The target is a bacterial glutaredoxin arsenate reductase.

Target sequence: MKYKVAFVCVHNSCRSQMAEGWAKKLGGDIFEVYSAGTEKYPEVKPLAVQVMEEVGVDMSEHKPKLISDIPEVLDILITMGCNVTCPFVPNKHKEDWGLVDPSGGSIDDFRKTRDVIKRKVEELIERVKNGELLLN

Starting nanobody, numbered sequentially along its chain: QVQLVESGGGLVQPGGSLRLSCVASGFTLRSYLNNWFRQAPGKEREFVAGVILEEDSTYYADSVKGRFTVSRDDAKNTVYLQMNSLKPEDTGVYYCKRKDLLRGSGLWGQGTQVTVSS

All structures and binding outcomes here come from computed predictions, not from measurements.

The first variant makes the mutation L102->R in the binder's CDR3, where leucine rests against the target's E43. By the model, it is more likely to bind, and it becomes the baseline. R102 forms a salt bridge with E43, and neighbouring L101 gains a backbone hydrogen bond to the target's V44. A positive side chain probably suits this acidic loop residue better than a hydrocarbon does.

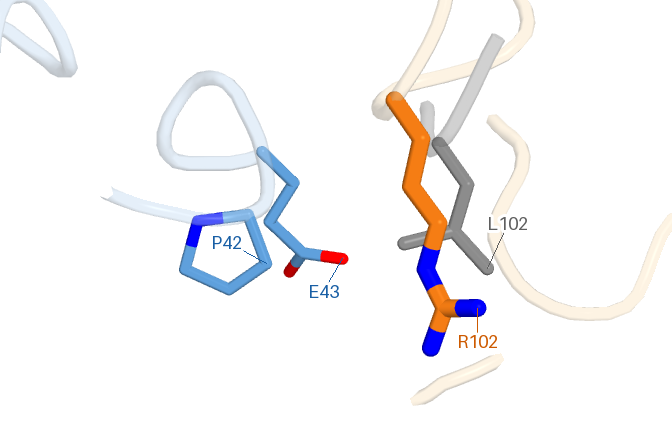
L102->R is shown beside the target's P42 and E43, with the old side chain gray, the new one orange and target residues blue. Here and below, any dashes link polar atoms that lie close in one sampled model; the discussion ignores those that don't recur across predictions.

Next comes L101->I, at a CDR3 leucine that lies against the target's E43, P46 and V49 and bonds through its backbone to V44. The model finds this variant less likely to bind, so leucine stays. Isoleucine keeps the backbone bond but loses V49. Branching closer to the backbone may limit its reach in this setting.

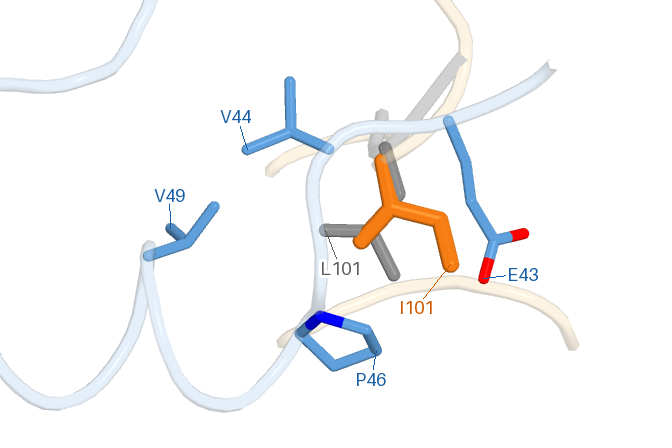
L101->I is shown with the target's E43, V44, P46 and V49.

The same L101->I is now combined with N34->V and K99->N. In CDR1, N34 has no steady target contact, while K99 in CDR3 lies along the target's M59 and S60 and hydrogen-bonds to the backbone of S60 and H62. Predicted binding becomes more likely, and all three mutations enter the baseline. N99 hydrogen-bonds to the target's helical E53, which the binder's N35 releases. I101 now touches V44 and V49, and V34 stays clear of the target. The shorter residue at 99 may let the loop settle in a way that accommodates isoleucine, although the contributions cannot be separated.

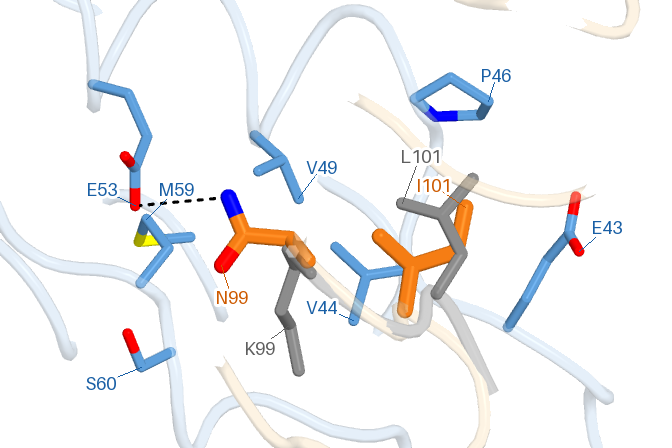
L101->I and K99->N are shown with target residues including V44, V49, E53 and S60.

R102->Y, G104->N and G106->L together alter CDR3. R102 holds the salt bridge to E43, G104 grazes the target's S60 to K63 stretch, and G106 brushes S60. This variant is far less likely to bind, by the model, and is set aside. No reliable bound arrangement emerges. Tyrosine cannot supply the positive charge, and replacing the glycines may crowd or stiffen the loop.

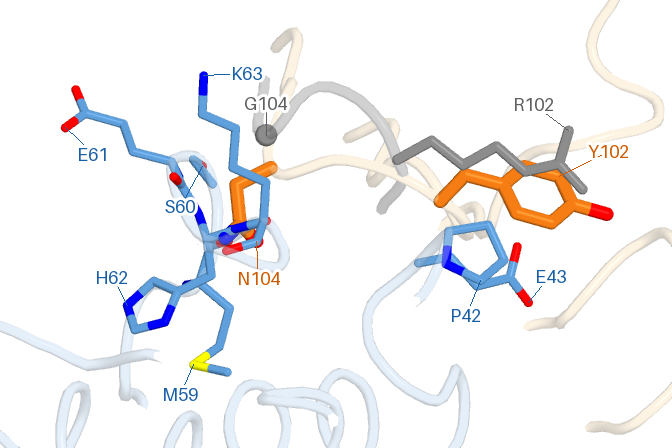
G104->N and R102->Y are overlaid on the baseline pose, near the target's E43 and M59 to K63.

S105->M changes a CDR3 residue whose backbone hydrogen-bonds to that of the target's S60. The modelled likelihood of binding is essentially unchanged, and serine is retained. Methionine makes the same bond, while the binder's I52 loses touch with the target's L47. A contact between backbones plausibly depends little on which of these side chains is present.

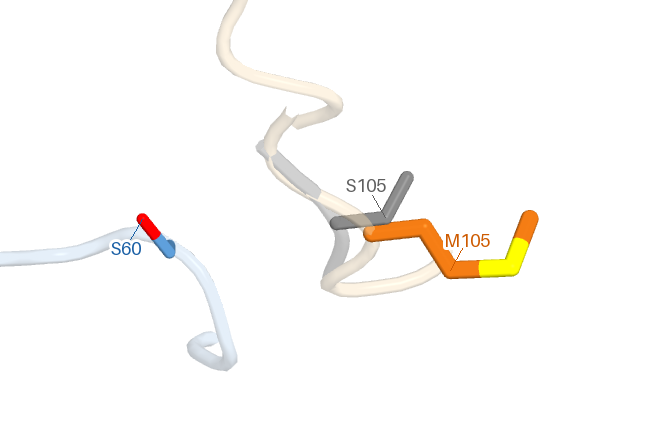
S105->M is shown beside the target's S60.

Another variant combines N35->L, I52->T and R102->Q. N35 in CDR1 hydrogen-bonds to the target's Q50, I52 in CDR2 covers P46 and L47, and R102 pairs with E43. The model rates binding as much less likely, and the baseline stands. The binder cannot be placed with confidence. Each mutation offers a possible cause: leucine has no side-chain hydrogen bonding, threonine presents less nonpolar surface, and glutamine is uncharged.

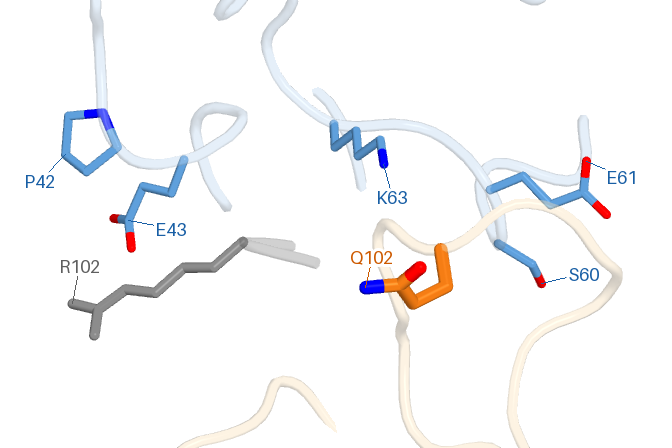
R102->Q is overlaid on the baseline pose, with target residues including P42, E43 and K63.

Y59->T, D100->G and R102->M follow. The CDR2 tyrosine spans the target's L47, Q50 and I107, D100 in CDR3 only skims H62, and R102 bridges to E43. The predicted chance of binding falls steeply, and none is kept. T59 instead meets the target's E54 and hydrogen-bonds to R111, while G100 and M102 make only glancing contacts. The binder's I101 loses its backbone bond to V44, and K97 its hydrogen bond to S60. The new polar contacts apparently cannot make up for a loosened CDR3 and the missing aromatic ring.

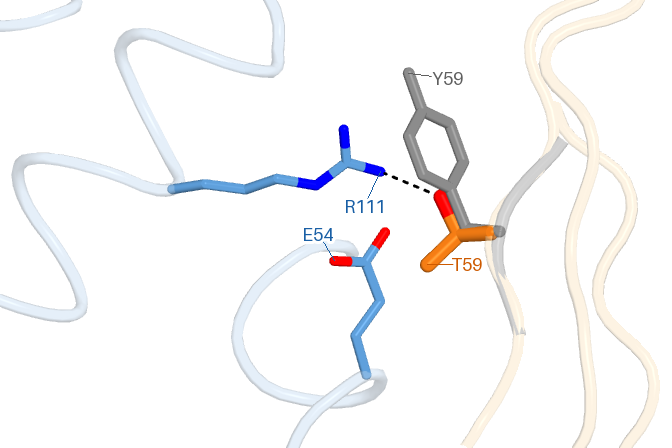
Y59->T is shown with the target's E54 and R111, with the old binder laid onto the new pose.

N35->L and Y59->V are tested with R103->Q. N35 bonds to the target's Q50, Y59 lies over L47, Q50 and I107, and R103 in CDR3 scarcely reaches K63. By the model, this combination is far less likely to bind, and it is dropped. Its placement on the target is uncertain. Both N35 and Y59 engage Q50, so losing the amide and the ring together may undermine the hold on that helix.

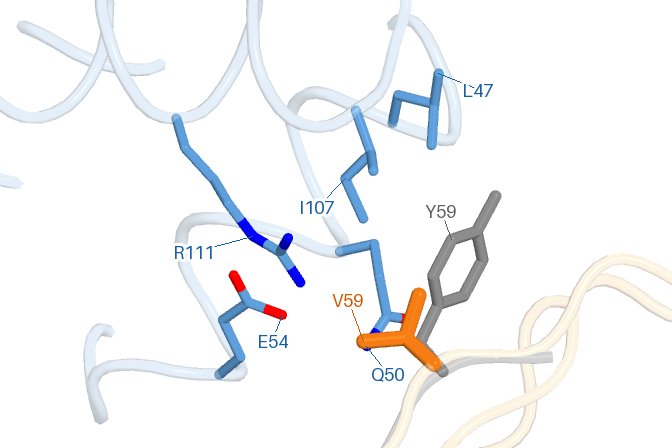
Y59->V is overlaid on the baseline pose, with the target's L47, Q50, E54, I107 and R111.

The next mutations are K97->N, R102->F and S105->I. K97 in CDR3 forms salt bridges with the target's E53 and D58 and a hydrogen bond with S60. R102 pairs with E43, and the backbone of S105 bonds to S60. Binding becomes much less likely in the prediction, leaving the baseline in place. There is no dependable pose to inspect, but removing the positive partners of this acidic surface is a reasonable explanation.

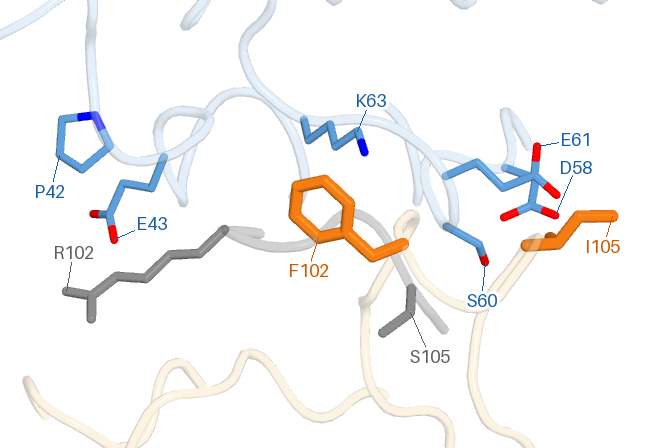
R102->F and S105->I are overlaid on the baseline pose, with target residues including E43, D58 and S60.

E54->T and E55->L in the binder's CDR2 accompany I101->V. The binder's E54 has no steady contact, its E55 grazes the target's P46, and I101 sits against E43, V44, P46 and V49. This variant is more likely to bind, by the model, and all three mutations are carried forward. V101 gives up P46 but keeps the rest, including the backbone bond to V44. T54 stays off the target, and L55 brushes L47. The binder's I52 gains Q50, while Y59 loses L47. These small shifts do not clearly explain the gain, though shedding negative charge near an acidic target may help.

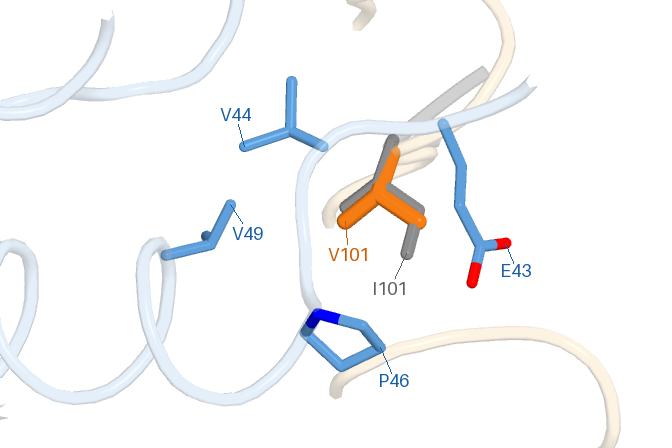
I101->V is shown with the target's E43, V44, P46 and V49.

Y59->M, R102->A and R103->Y are then applied together. Y59 now contacts the target's Q50 and I107, R102 bridges to E43, and R103 is marginally near K63. The model judges the variant less likely to bind, and it is not adopted. Methionine preserves the tyrosine's contacts and Y103 remains peripheral, but A102 only grazes the target, and the binder's L33 slips off P46. The missing salt bridge is the most evident suspect, though it is not tested alone.

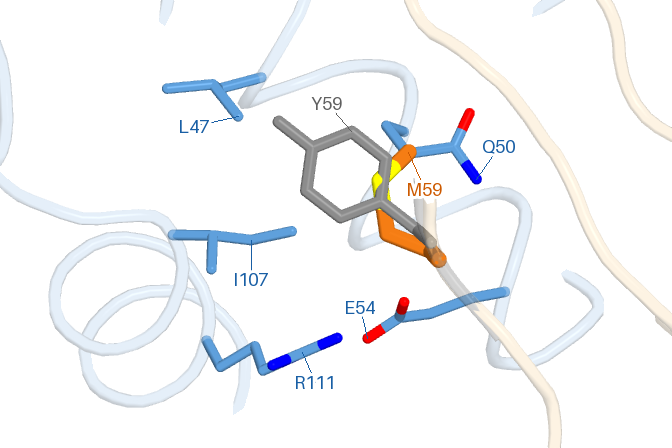
Y59->M is shown with the target's L47, Q50, E54, I107 and R111.

R103->E reverses the charge of the binder residue that just skirts the target's K63. The variant is about as likely to bind as the baseline, by the model, and arginine remains. Glutamate stays equally distant and forms no salt bridge. Charge here seems to matter little, presumably because the side chain is mostly in solvent.

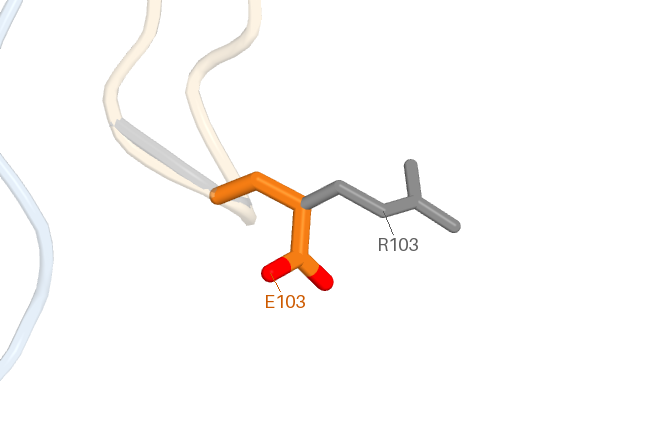
R103->E is shown with no target residue close enough to be drawn.

L33->E comes with N99->S and G104->K. L33 in CDR1 nestles against the target's P46, V49 and Q50, N99 touches V49 and bonds to E53, and G104 skims S60 to K63. The computed likelihood of binding drops sharply, and the baseline is unchanged. No convincing complex is predicted. Glutamate would put a charge on a largely nonpolar patch, serine may be too short to reach E53, and lysine may crowd the loop.

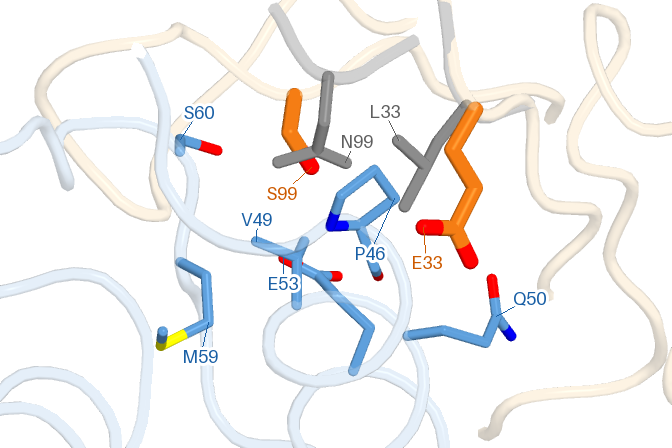
L33->E and N99->S are overlaid on the baseline pose, with target residues including P46, V49, Q50 and E53.

N35->L, I52->H and N99->K all change residues facing the same target helix. N35 bonds to Q50, I52 covers P46, L47 and Q50, and N99 contacts V49 and E53. By the model, the result is far less likely to bind, and it is discarded. The model settles on no clear pose. Lysine at 99 is compatible with a bound pose in earlier designs, so suspicion falls more on the lost amide at 35 and the polar ring at 52.

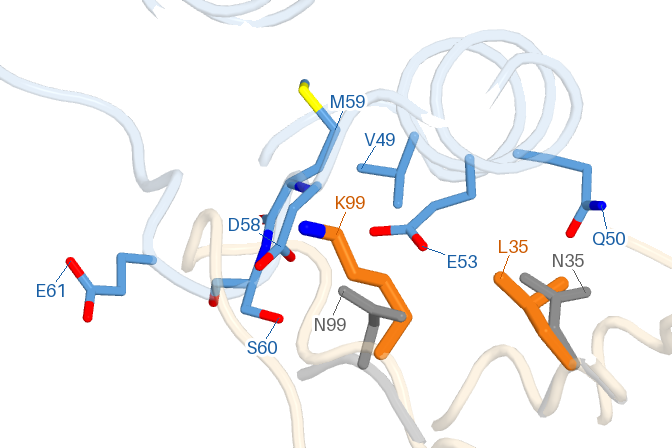
N99->K and N35->L are overlaid on the baseline pose, with target residues including V49, Q50, E53 and S60.

A further variant carries Y59->G, R102->H and G106->S. Y59 leans on the target's Q50 and I107, R102 pairs with E43, and G106 lightly meets S60. It is predicted to be less likely to bind and is not retained. All three new residues make only faint contacts. The binder's N35 and F47 pick up E53, but K97 loses its hydrogen bond to S60 and V101 its backbone bond to V44. Histidine, shorter than arginine and usually neutral, is probably a poor partner for E43, and glycine leaves the tyrosine's space empty.

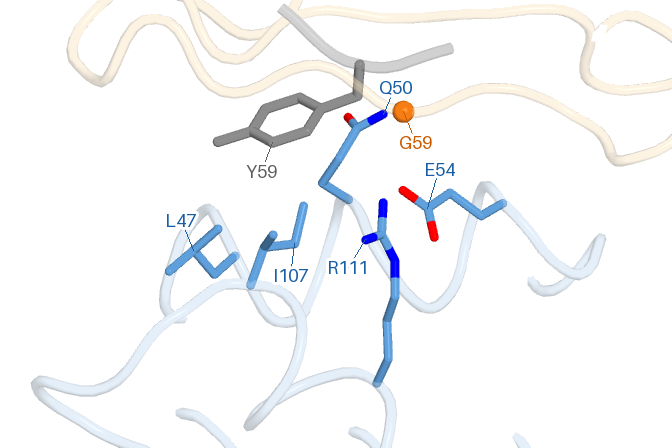
Y59->G is shown with the target's L47, Q50, E54, I107 and R111.

R102->N, S105->G and G106->V alter the arginine paired with the target's E43, the serine whose backbone bonds to S60, and the glycine that grazes S60. The model makes this variant much less likely to bind, so the baseline holds. No trustworthy pose results. The loss of charge may be compounded by a change in loop shape as the flexible glycine moves from 106 to 105.

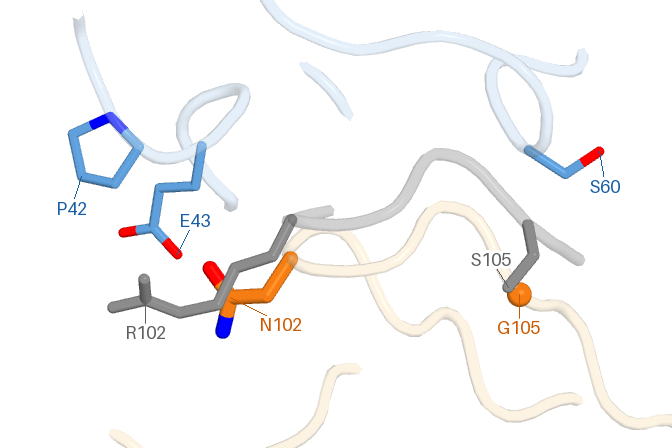
R102->N and S105->G are overlaid on the baseline pose, with the target's P42, E43 and S60.

The best design overall carries N34->V, E54->T, E55->L, K99->N, L101->V and L102->R. By the model, it is far more likely to bind than the starting nanobody, and its interface is predicted with confidence.

Final sequence: QVQLVESGGGLVQPGGSLRLSCVASGFTLRSYLVNWFRQAPGKEREFVAGVILTLDSTYYADSVKGRFTVSRDDAKNTVYLQMNSLKPEDTGVYYCKRNDVRRGSGLWGQGTQVTVSS

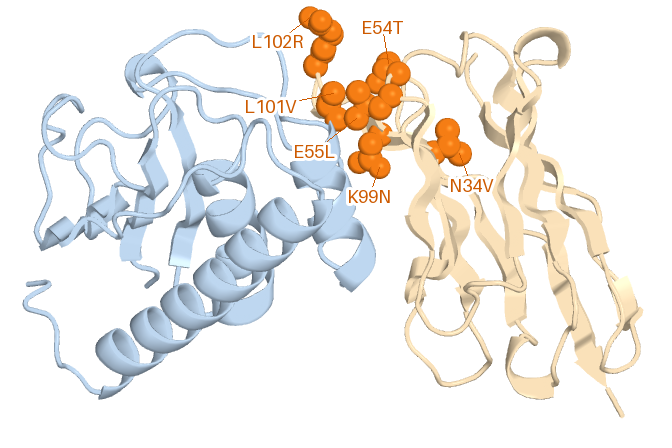
The final complex is shown with the target pale blue, the binder pale orange and the side chains that differ from the start as orange spheres.

The predictions favor a binder that meets this target's acidic residues with well-placed positive charges: R102 for E43, and K97 for E53 and D58. Arginine at 102 has the clearest support, since it helps on its own and every variant that replaces it fares worse, albeit alongside other mutations. The target's helix from P46 to E54 is best matched by nonpolar L33 and I52, with the amides of N35 and N99 bonding to Q50 and E53. A large side chain such as Y59 covers Q50 and I107. A compact nonpolar residue at 101 fits against V44 and V49, though the preferred shape appears to depend on its neighbours.

The favored designs also preserve the backbone bonds from binder positions 101 and 105 to the target's V44 and S60. Positions 103 and 105 tolerate the single changes tried, without predicted gain. On the evidence of combined mutations, the predictions disfavor removing the positive charge at 97 or 102, placing leucine at 35, making 33 or 52 polar, putting a small residue at 59, and replacing the glycines at 104 and 106.